Fitting a minibinder to a GntR family transcriptional regulator

How can a small helical protein hold a surface that is partly greasy and partly charged? This site, on a GntR family transcriptional regulator from Bacillota, mixes methionine, phenylalanine and leucine with acidic and basic side chains. A binder has to cover the nonpolar groups without leaving charges buried and unpaired. All structures and binding outcomes here come from computation, and none has been measured.

Target, possibly one domain of the protein: MFFIDTLSEVPIYTQICNGIIKEIAEGNLKNGDELPSVRQLAKDFGINPMTVNKAYGILKSENIIEIDRRVGSIVYVRCTEKDIENIKENLQNLINEVKMRKLSKEFLIELIERSF

Starting binder, 67 residues: SPEEREEIAGSLAQEFQKFAKLLVANPDDPELRAIVEDNLRRLREVGGARAKFYAALYRGHLRKQAQ

Predicted structure:
């Protein structure tokens, strides 16, 4: 389960995106599942609806959800060439940090195996 | 009425968030688990996407606990 921390330096809309992505990655949310409306989620978490709307907009632009005019926001994960390019870039950034901190390739491989 | 259902659902969801956060921090506490499950049951009685969404999140927590 994920929660919003209003005291964190991580923007609230980023926390919402990361939380929903995590629940999908863990298999708790699947394609076709409905999300609460922007207003409902904002009320439930005690946050500004514009912040939730921004998070849902990002999730839509990243091919994670779709807006159905009748139902609202629905989980609909797709993977484009741009999405794969973004994964490669994020991986390179992670590799650079591992190298900068003088951590081994074996450390990273073990961490990856433990995380899947 | 629909407005009353929406208000009740909102209150139940906020309470779920509060106690679910405590339960994650204290996963072996049976009283916290009972409170969270009761909130979720009541939220299911109101219906809608909220209930399904929070039920999915709670199922994920239970799955992790069974590991």
């Amino acid at each position: 389960m994920f929660f919003i921390d209003t005291l964190s330096e991580v923007p609230i809309y980023t926390q919402i995106c990361n939380g929903i992505i995590k629940e999908i990655a863990e298999g708790n949310l699947k394609n076709g599942d409905e999300l609460p409306s922007v207003r409902q989620l904002a009320k439930d978490f005690g946050i500004n609806p514009m912040t939730v709307n921004k998070a849902y907009g990002i999730l839509k632009s990243e091919n994670i959800i779709e807006i159905d005019r009748r139902v609202g926001s629905i989980v609909y994960v797709r993977c484009t060439e741009k999405d794969i390019e973004n994964i490669k870039e994020n991986l390179q950034n992670l590799i650079n940090e591992v190298k900068m901190r003088k951590l081994s390739k074996e450390f990273l491989i073990e961490l990856i195996e433990r995380s899947f | 009425s629909p407005e009353e259902r929406e208000e009740i659902a909102g209150s139940l969801a906020q309470e779920f968030q509060k106690f679910a956060k405590l339960l994650v921090a204290n996963p072996d506490d049976p009283e916290l688990r009972a409170i969270v499950e009761d909130n979720l049951r009541r939220l299911r009685e109101v219906g809608g996407a909220r209930a399904k969404f929070y039920a999915a999140l709670y199922r994920g927590h239970l799955r992790k606990q069974a590991q």

The binder meets the target through helices 1 and 3. Each trial makes substitutions in the template, the best design so far, and is compared with it.

1. Q: What is the predicted effect of A9->I + K21->R on binding? A: Strongly negative. Position 9, in helix 1, makes no lasting contact either way. R21 keeps the lysine's contact with target F3 and adds a hydrogen bond to the target's I4 backbone. However, binder Q14 loses target K43 and D44, so the helix may be trading its hold at one end for contacts at the other.

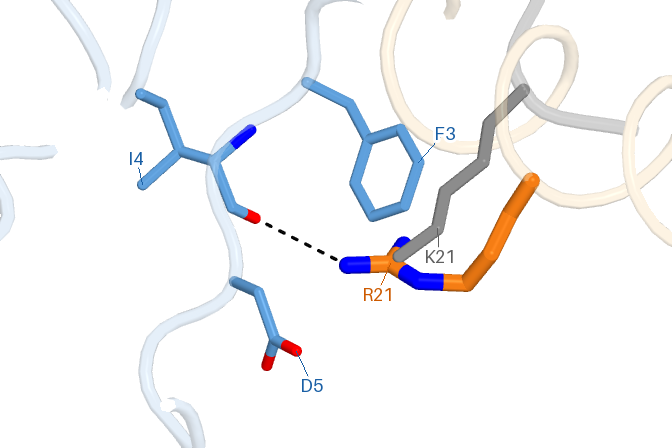
K21->R near target F3, I4 and D5, with the old side chain gray, the new one orange and target residues blue. Only one of the repeated predictions is pictured each time, with dashes for its possible hydrogen bonds; some don't hold up in repeat predictions, and the text doesn't count them.

2. Q: Is K52->R + L57->Q expected to weaken or strengthen the binder's grip? A: Strengthen it, and this variant becomes the template. In helix 3, K52 only grazed target D33, whereas R52 forms a salt bridge with target E34. Q57 lies against target M1, F2 and E23 as leucine did, and its amide adds a hydrogen bond to the F2 backbone. Either gain could outweigh binder Y54 losing touch with target F45.

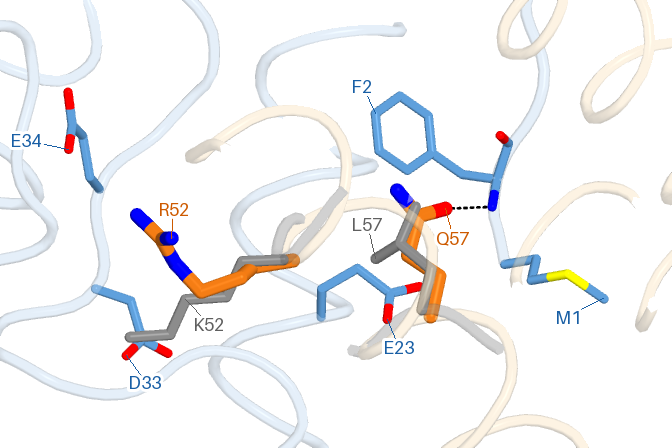
L57->Q and K52->R with target M1, F2, E23, D33 and E34.

3. Q: What affinity change is expected for R50->K + F53->H? A: A large decrease. In the template's helix 3, R50 rests against target Q40 and forms a salt bridge with D44, while F53 sits among target F2, L29, L35 and P36. The variant cannot be placed reliably. Polar histidine probably suits that greasy patch poorly, and lysine lacks arginine's broad hydrogen-bonding head.

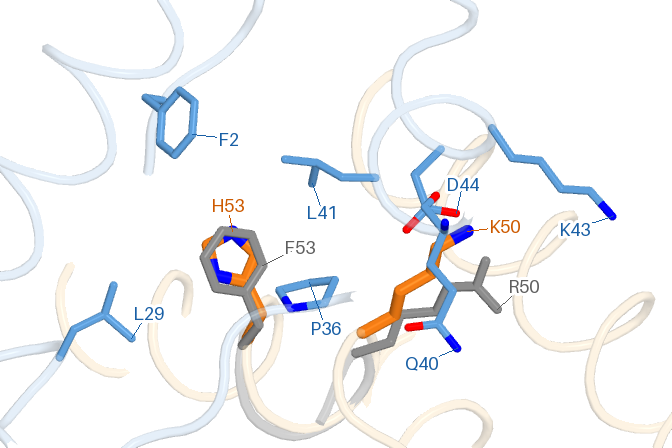
F53->H and R50->K, laid onto the template's pose, near target F2, L29, P36, Q40 and D44.

4. Q: Would the A49->I + R63->P variant be predicted to lose grip? A: Yes, it would loosen greatly. I49 extends alanine's contact with target E34 to L35 and P36, but P63 gives up arginine's hydrogen bond to target N28. Binder F53 and Q57 also lose, respectively, packing and a hydrogen bond with target F2. Proline or the added bulk may disturb how helix 3 lies.

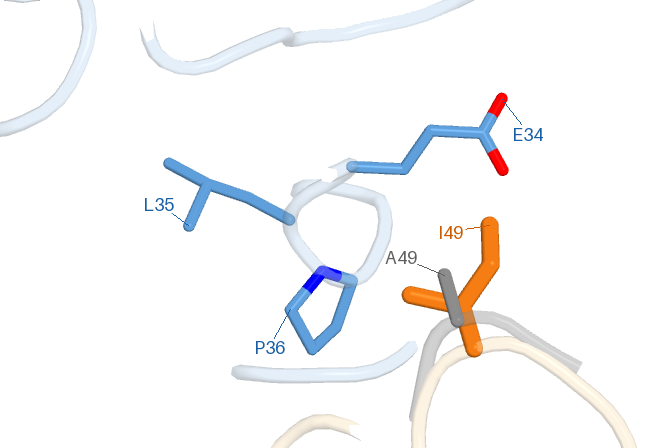
A49->I beside target E34, L35 and P36.

5. Q: Is the modelled binding of A20->M + K21->W stronger or weaker? A: Much weaker. The larger helix 1 side chains find no new partners: M20 still meets target M1 and F3, and W21 still meets F3. Elsewhere some contacts form, but binder R50, Q57 and Y58 lose packing with target D44, E23 and M1, respectively. Extra bulk may shift the whole binder.

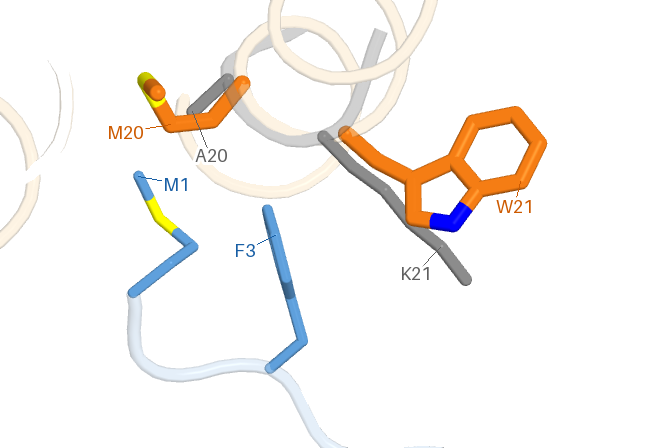
A20->M and K21->W beside target M1 and F3.

6. Q: Is K21->R + F53->H predicted to make a better binder than the template? A: No, a far poorer one, with no dependable bound structure. The substitutions alter the contact with target F3 and the ring among target F2, L29, L35 and P36. Each has already appeared in a much poorer variant, so neither can be singled out.

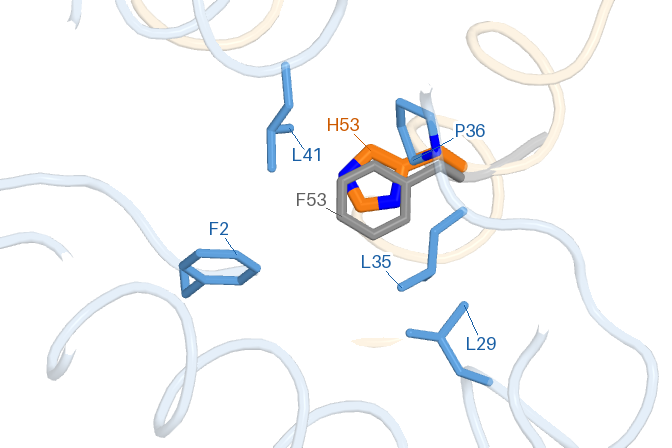
F53->H, laid onto the template's pose, among target F2, L29, L35, P36 and L41.

7. Q: What effect is R63->K + K64->E computed to have on binding? A: Negative. Near the end of helix 3, K63 only brushes target E26 and N28, losing arginine's hydrogen bond to N28. K64 formed a salt bridge with target E26, despite lying near the positive target K22. E64 instead puts acid beside acid, a likely source of repulsion.

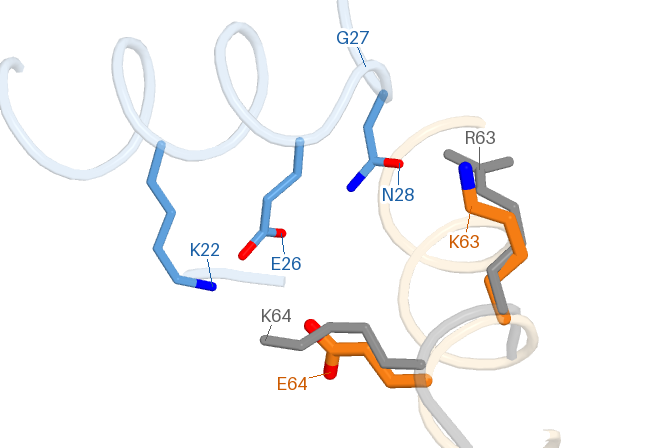
K64->E and R63->K near target K22, E26 and N28.

8. Q: Does A49->P + Q57->R weaken or strengthen the predicted grip? A: It weakens it greatly. P49 still touches target E34, and R57 keeps glutamine's contacts with target M1, F2 and E23, including the backbone hydrogen bond. The contacts do not explain the result. Proline may strain helix 3, or arginine's charge may be costly beside nonpolar groups.

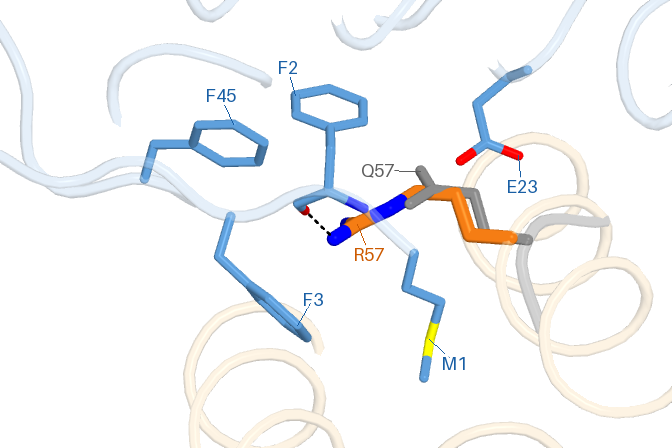
Q57->R among target M1, F2, F3, E23 and F45.

9. Q: How is affinity expected to change with G10->K + R50->S? A: It falls sharply. K10, in helix 1, merely skims target K43, offering it a like charge. S50 touches target P36 and hydrogen-bonds to D44, but cannot replace arginine's salt bridge. Binder E7 also loses its salt bridge with target K43, so weaker charge pairing is a plausible cause.

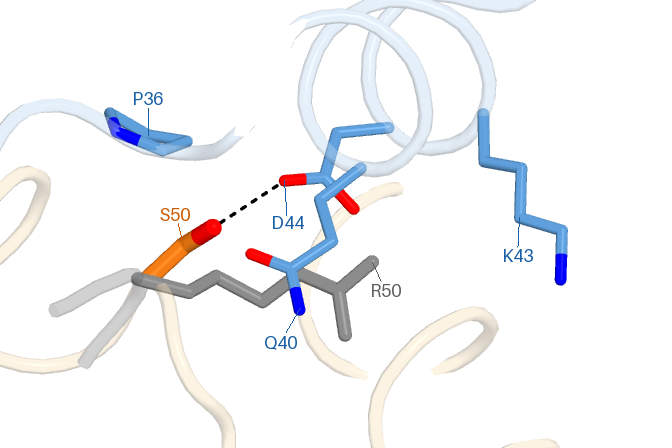
R50->S near target P36, Q40, K43 and D44.

10. Q: If E6->G + R63->Y were made, would its modelled grip loosen? A: Yes, considerably. E6, early in helix 1, was only at the fringe of target Q40 and K43, and G6 stays marginal. Y63 loses the hydrogen bond to target N28 and finds no stable replacement. That loss may matter, as may glycine's tendency to destabilize helices.

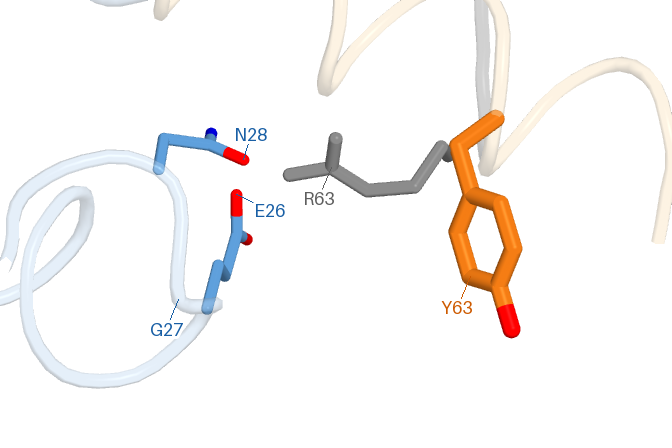
R63->Y near target E26, G27 and N28.

11. Q: Which word fits the predicted binding of Q14->Y + R50->M, stronger or weaker? A: Weaker, by a wide margin, and the binder's position becomes uncertain. In the template, Q14 in helix 1 hydrogen-bonds to the target's K43 backbone and leans against D44, the salt-bridge partner of binder R50. Tyrosine has a different reach and methionine has no charge, so both interactions are probably compromised.

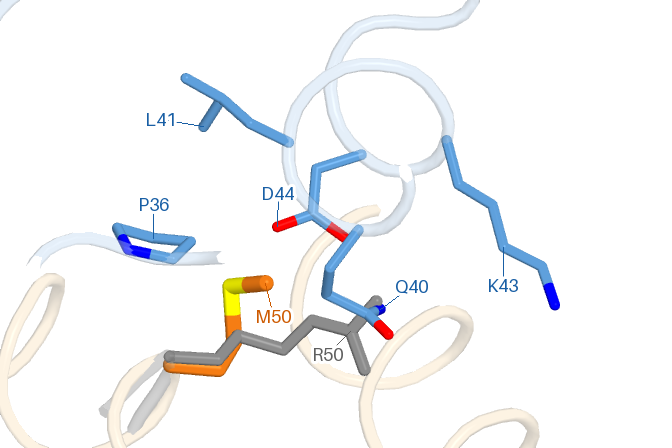
R50->M near target P36, Q40, L41, K43 and D44.

12. Q: Should we expect E6->P + A20->E to bind better than the template? A: No, far worse, and no trustworthy complex emerges. E6 had little contact, but A20 nestled against target M1 and F3. Glutamate there would press a charge onto nonpolar side chains, while proline could distort helix 1.

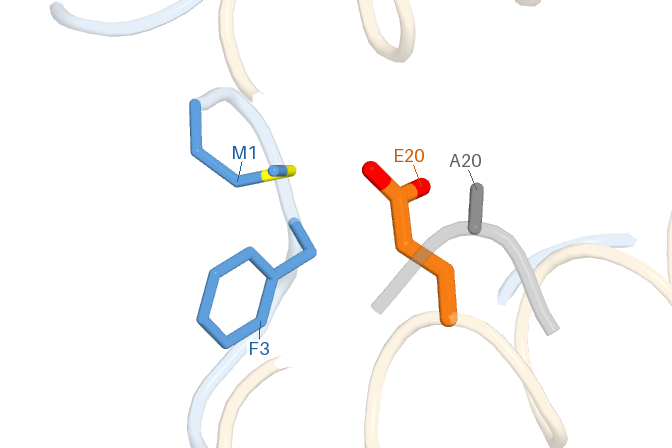
A20->E beside target M1 and F3.

13. Q: What is the modelled effect of Q14->N + Y58->F on binding? A: Negative. F58, in helix 3, touches target M1 just as tyrosine did. N14 keeps the amide but is one carbon shorter, and it scarcely reaches target K43 and D44. The lost backbone hydrogen bond is the likelier cause, though the pair does not isolate it.

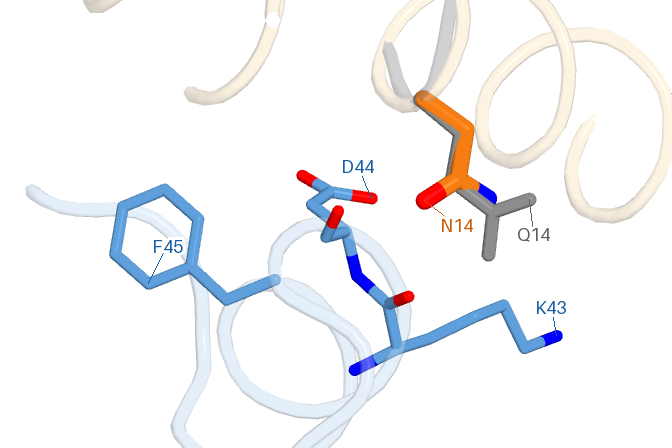
Q14->N near target K43, D44 and F45.

14. Q: Would Y54->Q + Q57->V be expected to weaken or strengthen the grip? A: Weaken it severely, leaving the binding mode unresolved. Y54, in helix 3, both rested against target D44 and hydrogen-bonded to it, and glutamine may not span that distance. Valine is short and cannot supply the side-chain hydrogen bond that Q57 made to the target's F2 backbone.

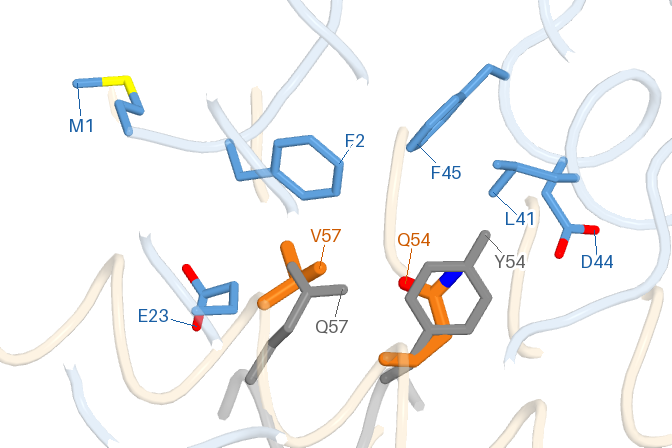
Q57->V and Y54->Q with target M1, F2, E23, D44 and F45.

15. Q: What is the expected affinity change for Q57->K + Y58->F? A: A steep decrease, without a reliable placement on the target. Both original residues touched target M1. F58 kept that contact in trial 13, so suspicion falls on K57, which would bring a charge against target M1 and F2. This remains an inference.

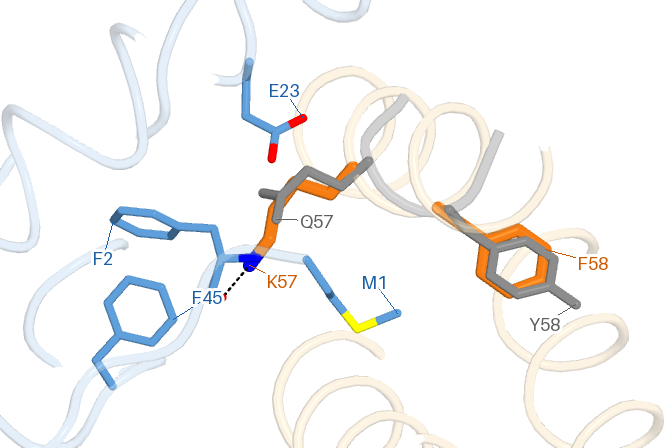
Q57->K and Y58->F near target M1, F2, E23 and F45.

16. Q: Is the Q17->I + A55->S variant predicted to lose grip? A: No, its grip tightens, and it becomes the template. In helix 1, Q17 touched target F45, while I17 touches both F45 and D44. A branched hydrocarbon plausibly suits the aromatic ring better than an amide does. Position 55, in helix 3, has no persistent contact either way, though it could act indirectly.

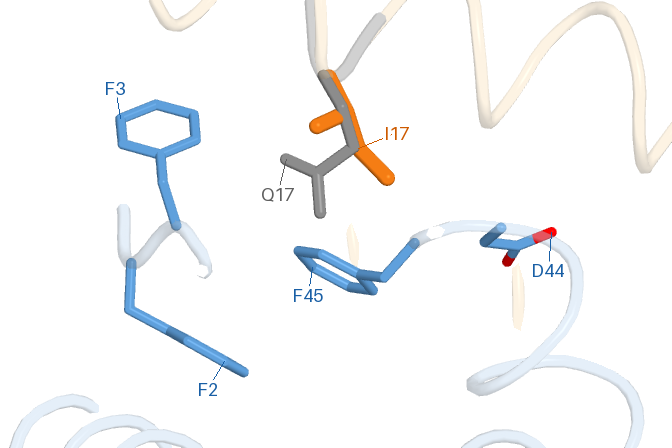
Q17->I near target F2, F3, D44 and F45.

17. Q: Is binding computed to be stronger or weaker with E6->Q + A20->G? A: Weaker. Q6 gains a hydrogen bond to target Q40, which glutamate hardly reached. G20, lacking alanine's methyl group, almost loses touch with target M1 and F3. The lost packing, or a more flexible helix, may cost more than the new bond returns.

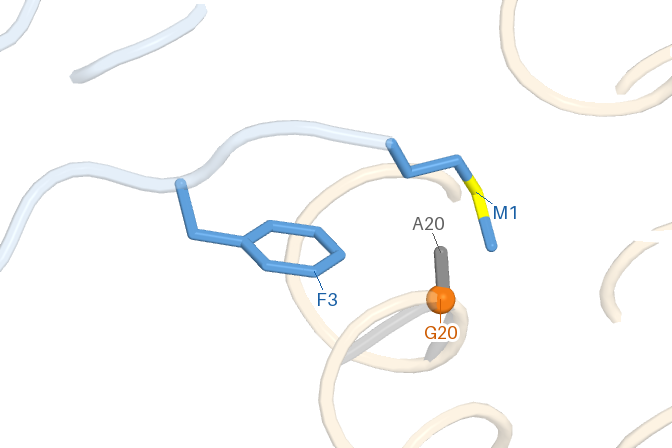
A20->G beside target M1 and F3.

18. Q: Does F16->H + G60->K give a better predicted binder than the template? A: No, a much poorer one. In helix 1, H16 loses phenylalanine's contact with target M1. In helix 3, K60 reaches target E26 and N28, where glycine only grazed N28, but binder R63 loses its hydrogen bond to N28. The new contacts seem not to repay those losses.

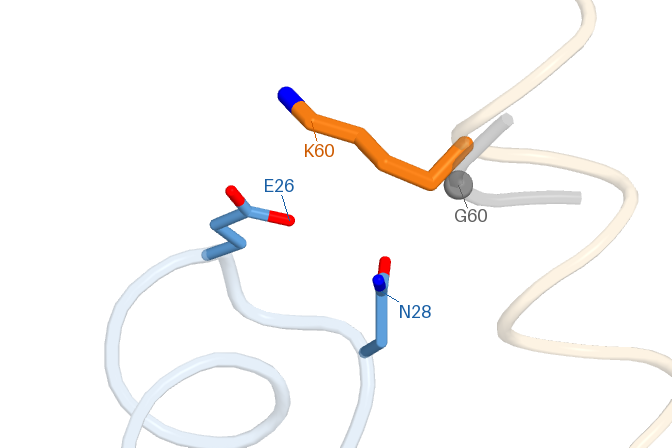
G60->K beside target E26 and N28.

19. Q: What effect is F19->Y + H61->W expected to have on binding? A: Positive, and the variant becomes the template. Position 19, in helix 1, makes no lasting target contact with either ring. W61, in helix 3, meets target M1 as histidine did, but offers a larger, less polar face. Binder F53 also gains contact with target L41. Better nonpolar packing is plausible, though neither substitution is tested alone.

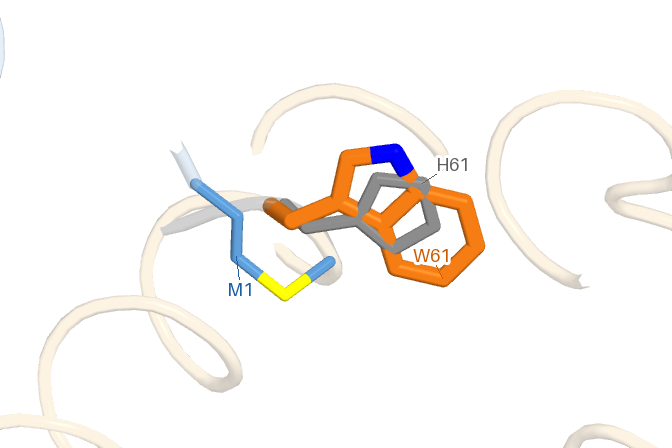
H61->W beside target M1.

The best design overall is that of trial 19, carrying Q17->I + F19->Y + K52->R + A55->S + L57->Q + H61->W. Its modelled interface is confident, and it is predicted to bind far better than the starting binder.

Final binder: SPEEREEIAGSLAQEFIKYAKLLVANPDDPELRAIVEDNLRRLREVGGARARFYSAQYRGWLRKQAQ

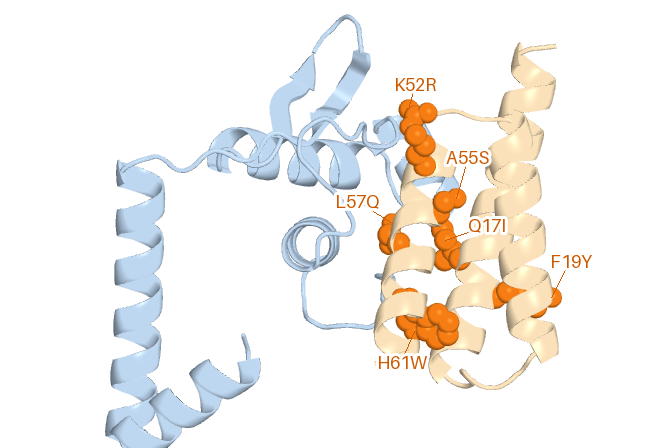
The final complex, with the target pale blue, the binder pale orange and side chains that differ from the start as orange spheres.

What does this target want? Substitutions come in pairs, so preferences at single positions are inferences. Over the target's M1 and F3, the predictions favor nonpolar cover: aromatic rings at binder positions 16, 58 and 61, a small alanine at 20, and the hydrocarbon parts of K21 and V24. They also favor binder F53 in the patch formed by target F2, L29, L35, P36 and L41, and binder I17 against target F45.

For the polar groups, the predictions favor partners with the right reach. Binder R50 and Y54 engage target D44, while the neutral amides of binder Q14 and Q57 bond to the target's backbone at K43 and F2. Binder R52 and K64 pair with target E34 and E26, and binder R63 bonds to target N28.

The predictions argue against proline or new glycine in the binder's helices, histidine at 16 or 53, charge at 20 or 57, extra bulk at 20 and 21, and an acid facing target E26. They favor adding a contact only when the existing hold on the target largely survives.